# Minibinder variants against a DsrE/DsrF family protein

The target was an intracellular sulfur oxidation protein of the DsrE/DsrF family, from Acidobacteriota.

Target sequence: MTRRNWMLSLCTSLLIPAGLLAQTAAPAAAPTIPANRILIHVYSDKPADWQGAVTKANDYMSSAKPGTTLVEILATGDGLKLVDKDNPMQAEVMGSLNKDVSFVACHASMKTHNMGIEQLHSGVGTVPSGGKEMAQRKAEGWTMLEDKTPAAK

Starting binder sequence: EFLSDEELLRIFENSPDPREEFRRLRRAMFQYMRRHHGDGDDDNYRAWQQRRDIERVYDEFQERLQR

A model of the two together, with the target as the first chain:
């Protein structure tokens, strides 16, 4: 008969660690580079606020993995002046468009400001309502920013 | 003409430069929305939705490439 495993054993233990087989390879939590979806609401009539918004948009586009970030500048109210084709900043607007920043104008605001479509800078789109556009982008998880920050000083 | 999700995905999968296709498709929708800008314009609303579909399908395409 056997003998017994009596157990010579020593026990041993145990402990461990098996778990750490470690292959927990669950690092998928960290995205390789954060994909950003950013809406910047421009409603100021001050050139410093326009420049700040354009600079922020460009910085977001340049700091991310190519093709993973979307930035949209939404112009409403007095911010429509930024996307007027005769705005002194039209070259900066074109530069941001060439970096794939999206510019959209609130059509409802254009009507109340008597701004015709022919006055929009080339490449700028329209949305029926800026409020609906913002609500939809927020529901999609976009980061919502505004143009009025430091310029208030 | 507006495209289905499957047609969009096929465009990205078959393109040698899917990022450029993405940019082209979005730019086309922005131009379309500009031409069809009236309130209640069904074509504007459909282009607005198509723009978002292009964005969503492109994101899904990129995630598949990371598998």
């Amino acid at each position: 008969m056997t003998r017994r495993n009596w157990m010579l054993s020593l026990c041993t233990s145990l402990l461990i660690p098996a778990g750490l087989l470690a292959q927990t390879a669950a690092p998928a939590a960290a995205p390789t580079i954060p994909a950003n979806r950013i809406l910047i609401h421009v409603y100021s009539d001050k050139p410093a606020d326009w420049q700040g918004a354009v600079t922020k948009a460009n910085d977001y586009m340049s700091s991310a993995k190519p093709g993973t970030t979307l930035v949209e500048i939404l112009a409403t109210g007095d911010g429509l002046k930024l996307v007027d084709k005769d705005n002194p900043m039209q070259a900066e607007v074109m530069g941001s468009l060439n970096k794939d920043v999206s510019f959209v104008a609130c059509h409802a605001s254009m009507k109340t400001h008597n701004m015709g479509i022919e006055q929009l800078h080339s490449g700028v789109g329209t949305v029926p309502s800026g409020g609906k556009e913002m609500a939809q982008r927020k529901a999609e998880g976009w980061t919502m920013l505004e143009d009025k920050t430091p310029a208030a000083k | 003409e507006f495209l289905s999700d499957e047609e969009l995905l096929r465009i990205f999968e078959n393109s040698p430069d899917p990022r450029e296709e993405f940019r082209r498709l979005r730019r086309a929708m922005f131009q379309y929305m500009r031409r069809h800008h009236g309130d209640g314009d069904d074509d504007n609303y459909r282009a607005w939705q198509q723009r978002r579909d292009i964005e969503r399908v492109y994101d899904e395409f990129q995630e598949r490439l990371q598998r």

All structures and effects on binding described here were computed rather than measured, and are best read as plausible estimates.

## 1. F22D+D59E

The F22D+D59E design fell far below the starting design in predicted binding. Binder Phe22, on helix 2, had only grazed target Leu70, while Asp59, on helix 3, had formed a salt bridge with target Arg37. The variant could not be placed reliably. A charge near the leucine or a longer acid could have been responsible, but the pair did not separate them.

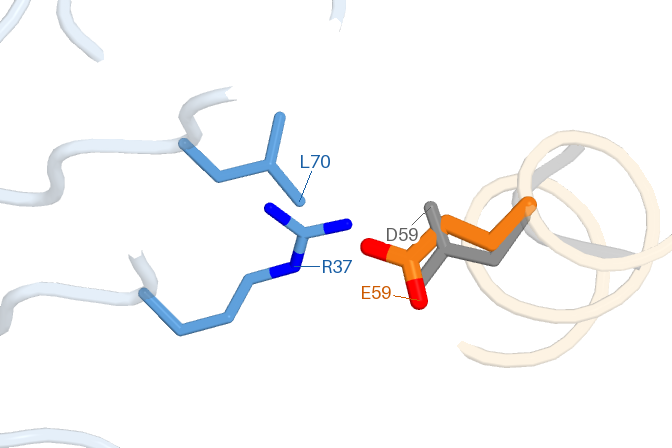
D59E near target Arg37 and Leu70, overlaid on the earlier pose, with the old side chain gray, the new one orange and target residues blue. Only one of the repeated predictions is pictured each time, with dashes for its possible hydrogen bonds; the text follows the consensus of the predictions, so the two can differ.

## 2. E55W

Following E55W, the binder was expected to bind far less tightly than the starting design. Glu55, on helix 3, had paired with target Arg137, and with tryptophan no convincing complex emerged. The substitution presumably removed a useful charge and may also have crowded the site.

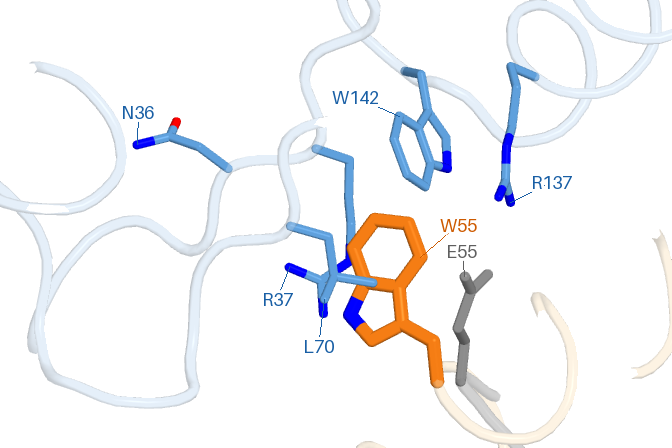
E55W overlaid on the earlier pose, near target Arg37, Leu70, Arg137 and Trp142.

## 3. N44I+W48K

The computed effect of N44I+W48K was a large drop in target engagement relative to the start. On helix 3, Asn44 had lightly brushed target Thr126 and Pro128, whereas Trp48 had rested against target Val127 and Gln136 and hydrogen-bonded to Glu133. The variant had no dependable binding mode. Losing the well-connected indole seemed the likelier cause.

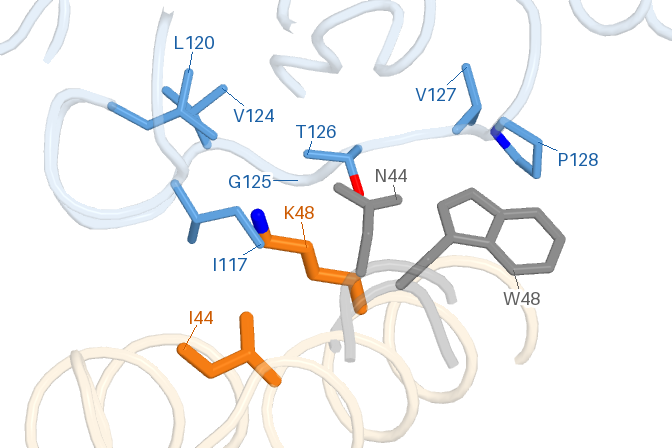
N44I+W48K, with target residues including Thr126, Val127 and Pro128.

## 4. M33T+R52T

With M33T+R52T, the modelled binder appeared to bind more tightly than the start, and both substitutions were carried forward. On helix 2, Met33 had leaned on target Thr126 and Val127; Thr33 stayed against Thr126 and added hydrogen bonds, including to its backbone. On helix 3, Arg52 had contacted target Gln136 and formed a salt bridge with Glu140, close to the like charge of Arg137. Thr52 simply hydrogen-bonded to that glutamate. This pair alone did not show which change helped.

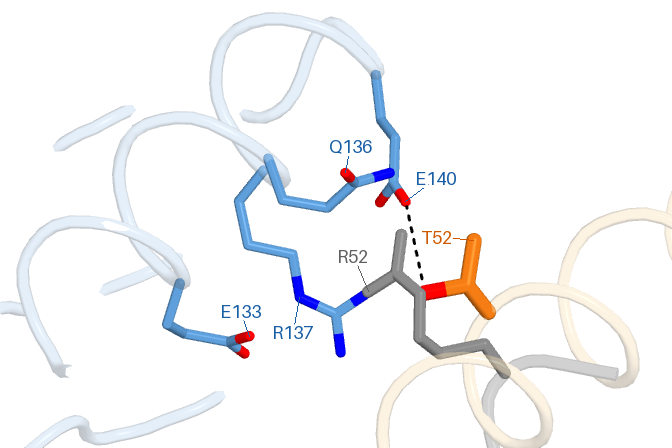
R52T beside target Glu133, Gln136, Arg137 and Glu140.

## 5. W48I

In predicted binding, W48I greatly underperformed the best design so far. Binder Trp48 had lain across target Pro128, Lys132 and Gln136 while hydrogen-bonding to Glu133. With isoleucine, the binder's position became uncertain. A short, branched side chain offers neither the broad face nor the NH donor of an indole, and either loss may have mattered.

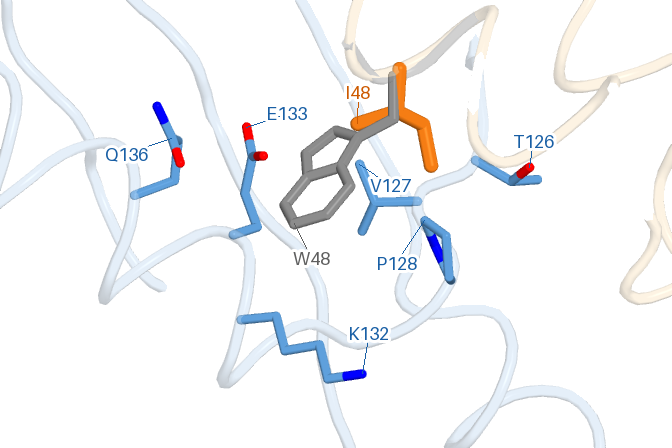
W48I overlaid on the earlier pose, near target Pro128, Lys132, Glu133 and Gln136.

## 6. W48K+E55W

After W48K+E55W, binding was expected to be much weaker than in the best design so far. Helix 3 gave up both the Trp48 ring and Glu55, which had touched target Leu70 and paired with Arg137. No reliable complex resulted, consistent with the single substitutions at these positions.

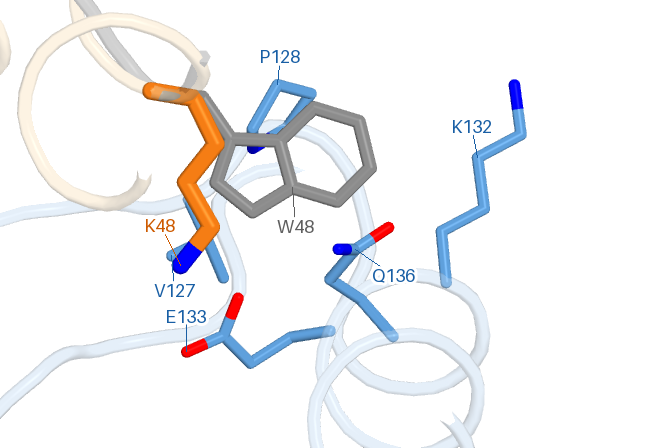
W48K overlaid on the earlier pose, among target Val127, Pro128, Lys132, Glu133 and Gln136.

## 7. T52R

T52R improved computed target engagement over the best design so far and was kept. The restored arginine lay against target Gln136 and replaced threonine's hydrogen bond to Glu140 with a salt bridge, so its reach and charge probably helped. Binder Arg51 also regained a salt bridge with target Glu72. This pointed to M33T as the source of the gain in design 4.

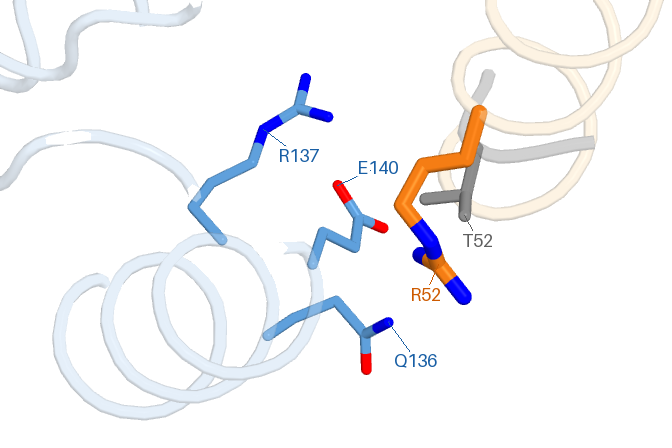
T52R with target Gln136, Arg137 and Glu140.

## 8. H37Y

With H37Y, the binder appeared in the prediction to hold the target more tightly, and it became the best design so far. Binder His37, in the loop between helices 2 and 3, had contacted target His107 and Ile117. Tyr37 still touched both, reached target Met110 and hydrogen-bonded to the backbone of Met115. The longer phenol apparently suited this partly hydrophobic patch well enough to offset losses, including the salt bridge from binder Asp39 to target Lys111.

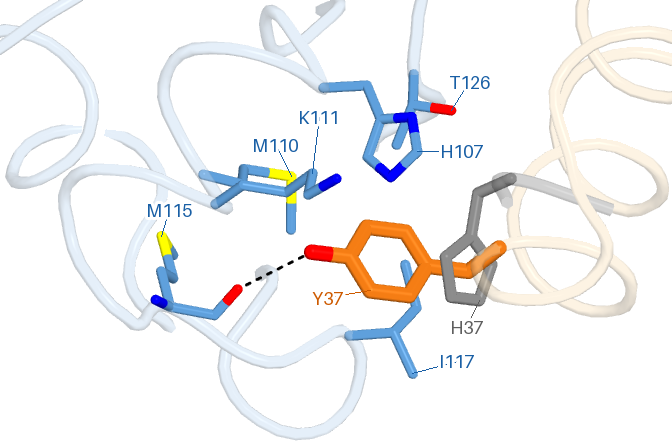
H37Y among target His107, Met110, Met115 and Ile117.

## 9. T33M

The T33M design trailed the best design so far by a wide margin in predicted binding. Binder Thr33 had sat against target Thr126 and hydrogen-bonded to its backbone; the variant had no trustworthy placement. Methionine had been accommodated in the starting complex, so I read this less as a clash than as the loss of a hydroxyl suited to the target's strand.

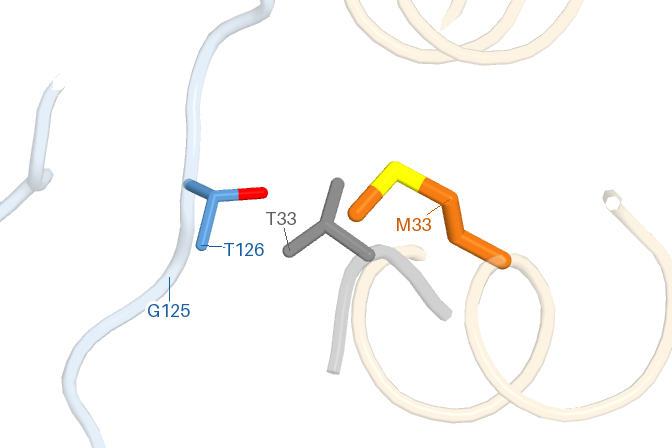
T33M overlaid on the earlier pose, beside target Gly125 and Thr126.

## 10. F30L+R34L

Following F30L+R34L, the binder was predicted to bind far more weakly than the best design so far. On helix 2, Phe30 had covered target Ser102, Val104 and Gly125. Arg34 had rested on target Ile117 and hydrogen-bonded to the backbone of Leu120, His121 and Val124. The binder now docked differently, with Leu30 on target Leu97 and Leu34 on target Met94 and Ser122. A leucine side chain cannot donate hydrogen bonds, which may partly explain the move.

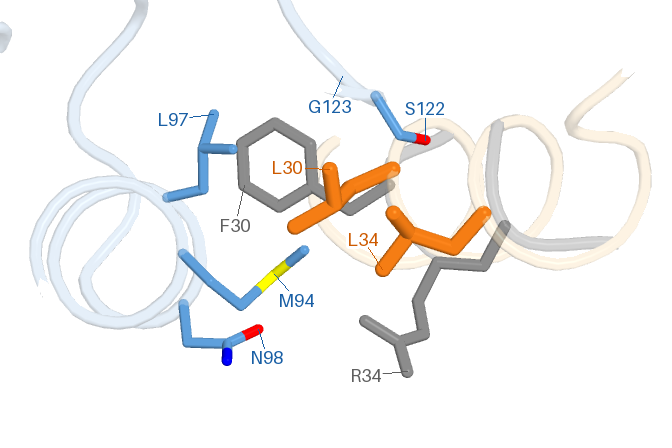
F30L+R34L near target Met94, Leu97 and Ser122, with the old binder overlaid on the new pose.

## 11. R34K+N44Y

Modelled target engagement with R34K+N44Y was sharply reduced relative to the best design so far. In a shifted pose, binder Lys34 hydrogen-bonded to the target backbone at His121 and Ser122, but not at Leu120 or Val124. Binder Tyr44 kept asparagine's contact with target Pro128 and added hydrogen bonds to Thr126 and the Val127 backbone. Lysine may have been a poor stand-in for arginine's spread of donors, although tyrosine's bulk could also have displaced the binder.

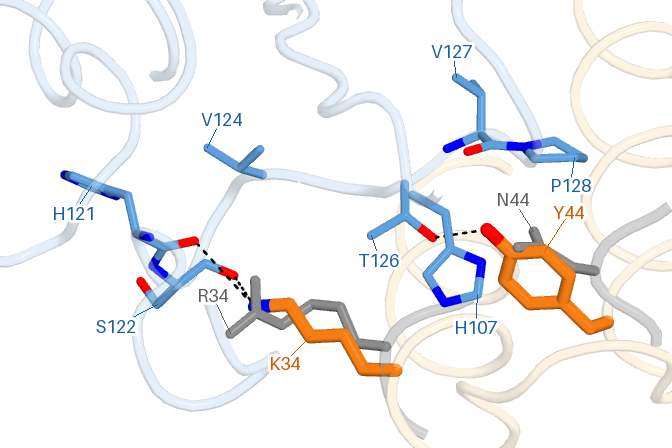
R34K+N44Y with target His121, Ser122, Thr126, Val127 and Pro128.

## 12. T33M+R34M

With T33M+R34M, computed binding appeared far weaker than in the best design so far. Both helix 2 side chains lost the groups that had hydrogen-bonded to the target backbone, and no credible docking remained. Since T33M alone had already been very costly, this said little about R34M itself.

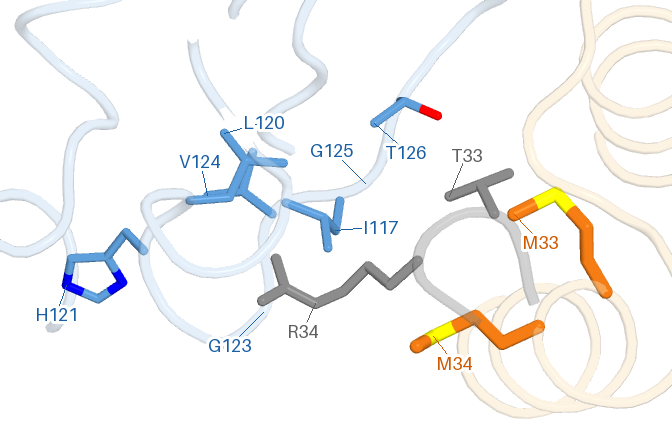
T33M+R34M overlaid on the earlier pose, near target Leu120, His121, Val124 and Thr126.

## 13. R52Q+E55Q

The R52Q+E55Q design greatly underperformed the best design so far in predicted binding. Binder Arg52 and Glu55 had paired with target Glu140 and Arg137, respectively, and with two neutral amides the complex was poorly defined. Charge complementarity along helix 3 probably mattered, though each position's share was unresolved.

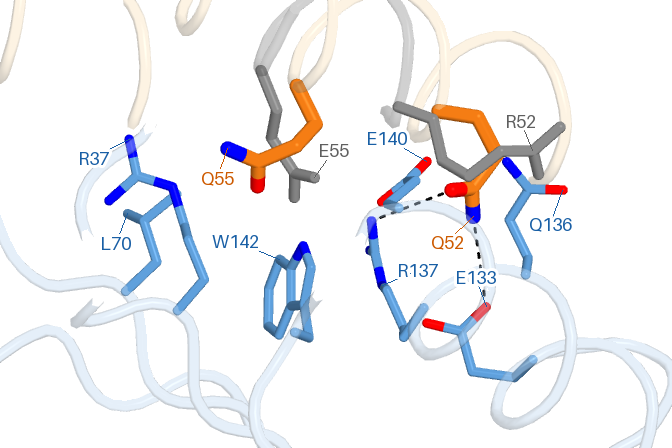
R52Q+E55Q near target Leu70, Gln136, Arg137 and Glu140.

## 14. R19A+R51L

After R19A+R51L, the binder was expected to bind less tightly than the best design so far. On helix 2, Arg19 had rested on target Gly67, whereas Ala19 only skimmed Pro66 and Gly67. On helix 3, Arg51 had bridged target Glu72 and Glu133, whereas Leu51 found no consistent partner. The pose shifted, and binder Tyr37 lost its contacts with target Met110 and Met115. Removing the charge facing the glutamates was the more plausible cause, but it was not isolated.

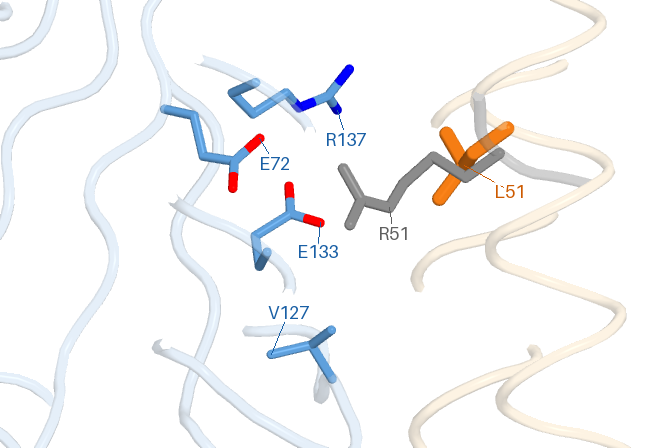
R51L among target Glu72, Val127, Glu133 and Arg137.

## 15. F30V+T33M

The predicted effect of F30V+T33M was much poorer target engagement than in the best design so far. In a shifted pose, binder Val30 scarcely reached the surface that phenylalanine had covered, and Met33 held target Thr126 only through a hydrogen bond from its own backbone. Valine looked too small, but T33M alone could have accounted for the drop.

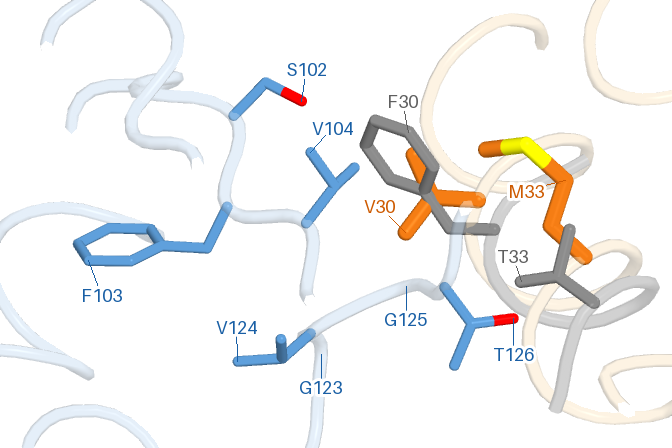
F30V+T33M beside target Ser102, Val104, Gly125 and Thr126.

## 16. N44I+R52L

With N44I+R52L, the modelled binder appeared to bind more tightly than the best design so far, and both substitutions were retained. Binder Asn44 had contacted only target Pro128, while Ile44 also met His107 and Val127, plausibly a better nonpolar fit. Binder Leu52 stayed against target Gln136 without the salt bridge to Glu140, so that bridge was dispensable in this combination. Neither substitution was tested alone.

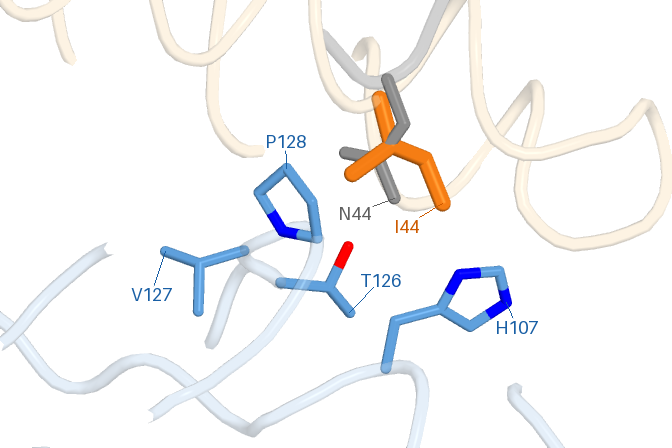
N44I with target His107, Thr126, Val127 and Pro128.

## What the predictions favored

Design 16 was the best overall. It carried M33T+H37Y+N44I+R52L, had a confidently modelled interface and was predicted to bind far better than the start.

Final binder sequence: EFLSDEELLRIFENSPDPREEFRRLRRAMFQYTRRHYGDGDDDIYRAWQQRLDIERVYDEFQERLQR

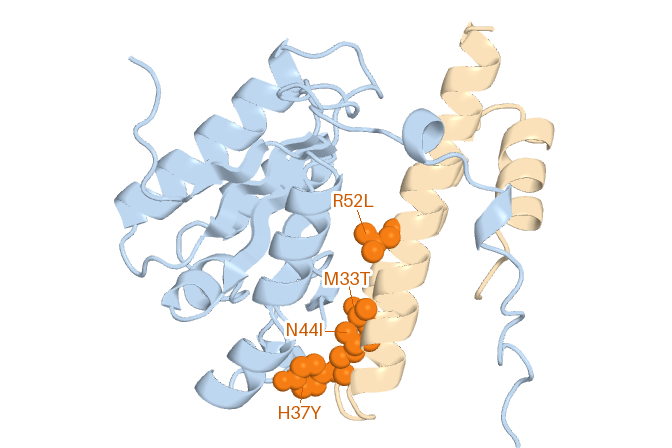
The whole final complex, with the target pale blue, the binder pale orange and side chains that differ from the start as orange spheres.

On helix 2 and the following loop, the predictions favored side chains that hydrogen-bonded to the target's backbone while fitting closely against it. Thr33 and Tyr37 were supported by single substitutions. Arg34 and the aromatic Phe30 also looked important, on the evidence of paired changes.

On helix 3, they favored Trp48 against target Pro128, Lys132 and Gln136, and an acidic Glu55 facing target Arg137. With less direct support, they favored Arg51 opposite target Glu72 and Glu133, and Asp59 opposite target Arg37. Nonpolar Ile44 and Leu52 were preferred as a pair, although arginine outdid threonine at position 52.

The predictions argued against replacing the binder's Trp48 with a nonaromatic residue, removing the charge at 55 or returning to methionine at 33. More tentatively, they discouraged shrinking Phe30, putting an acid at 22 or exchanging Arg34, even for lysine.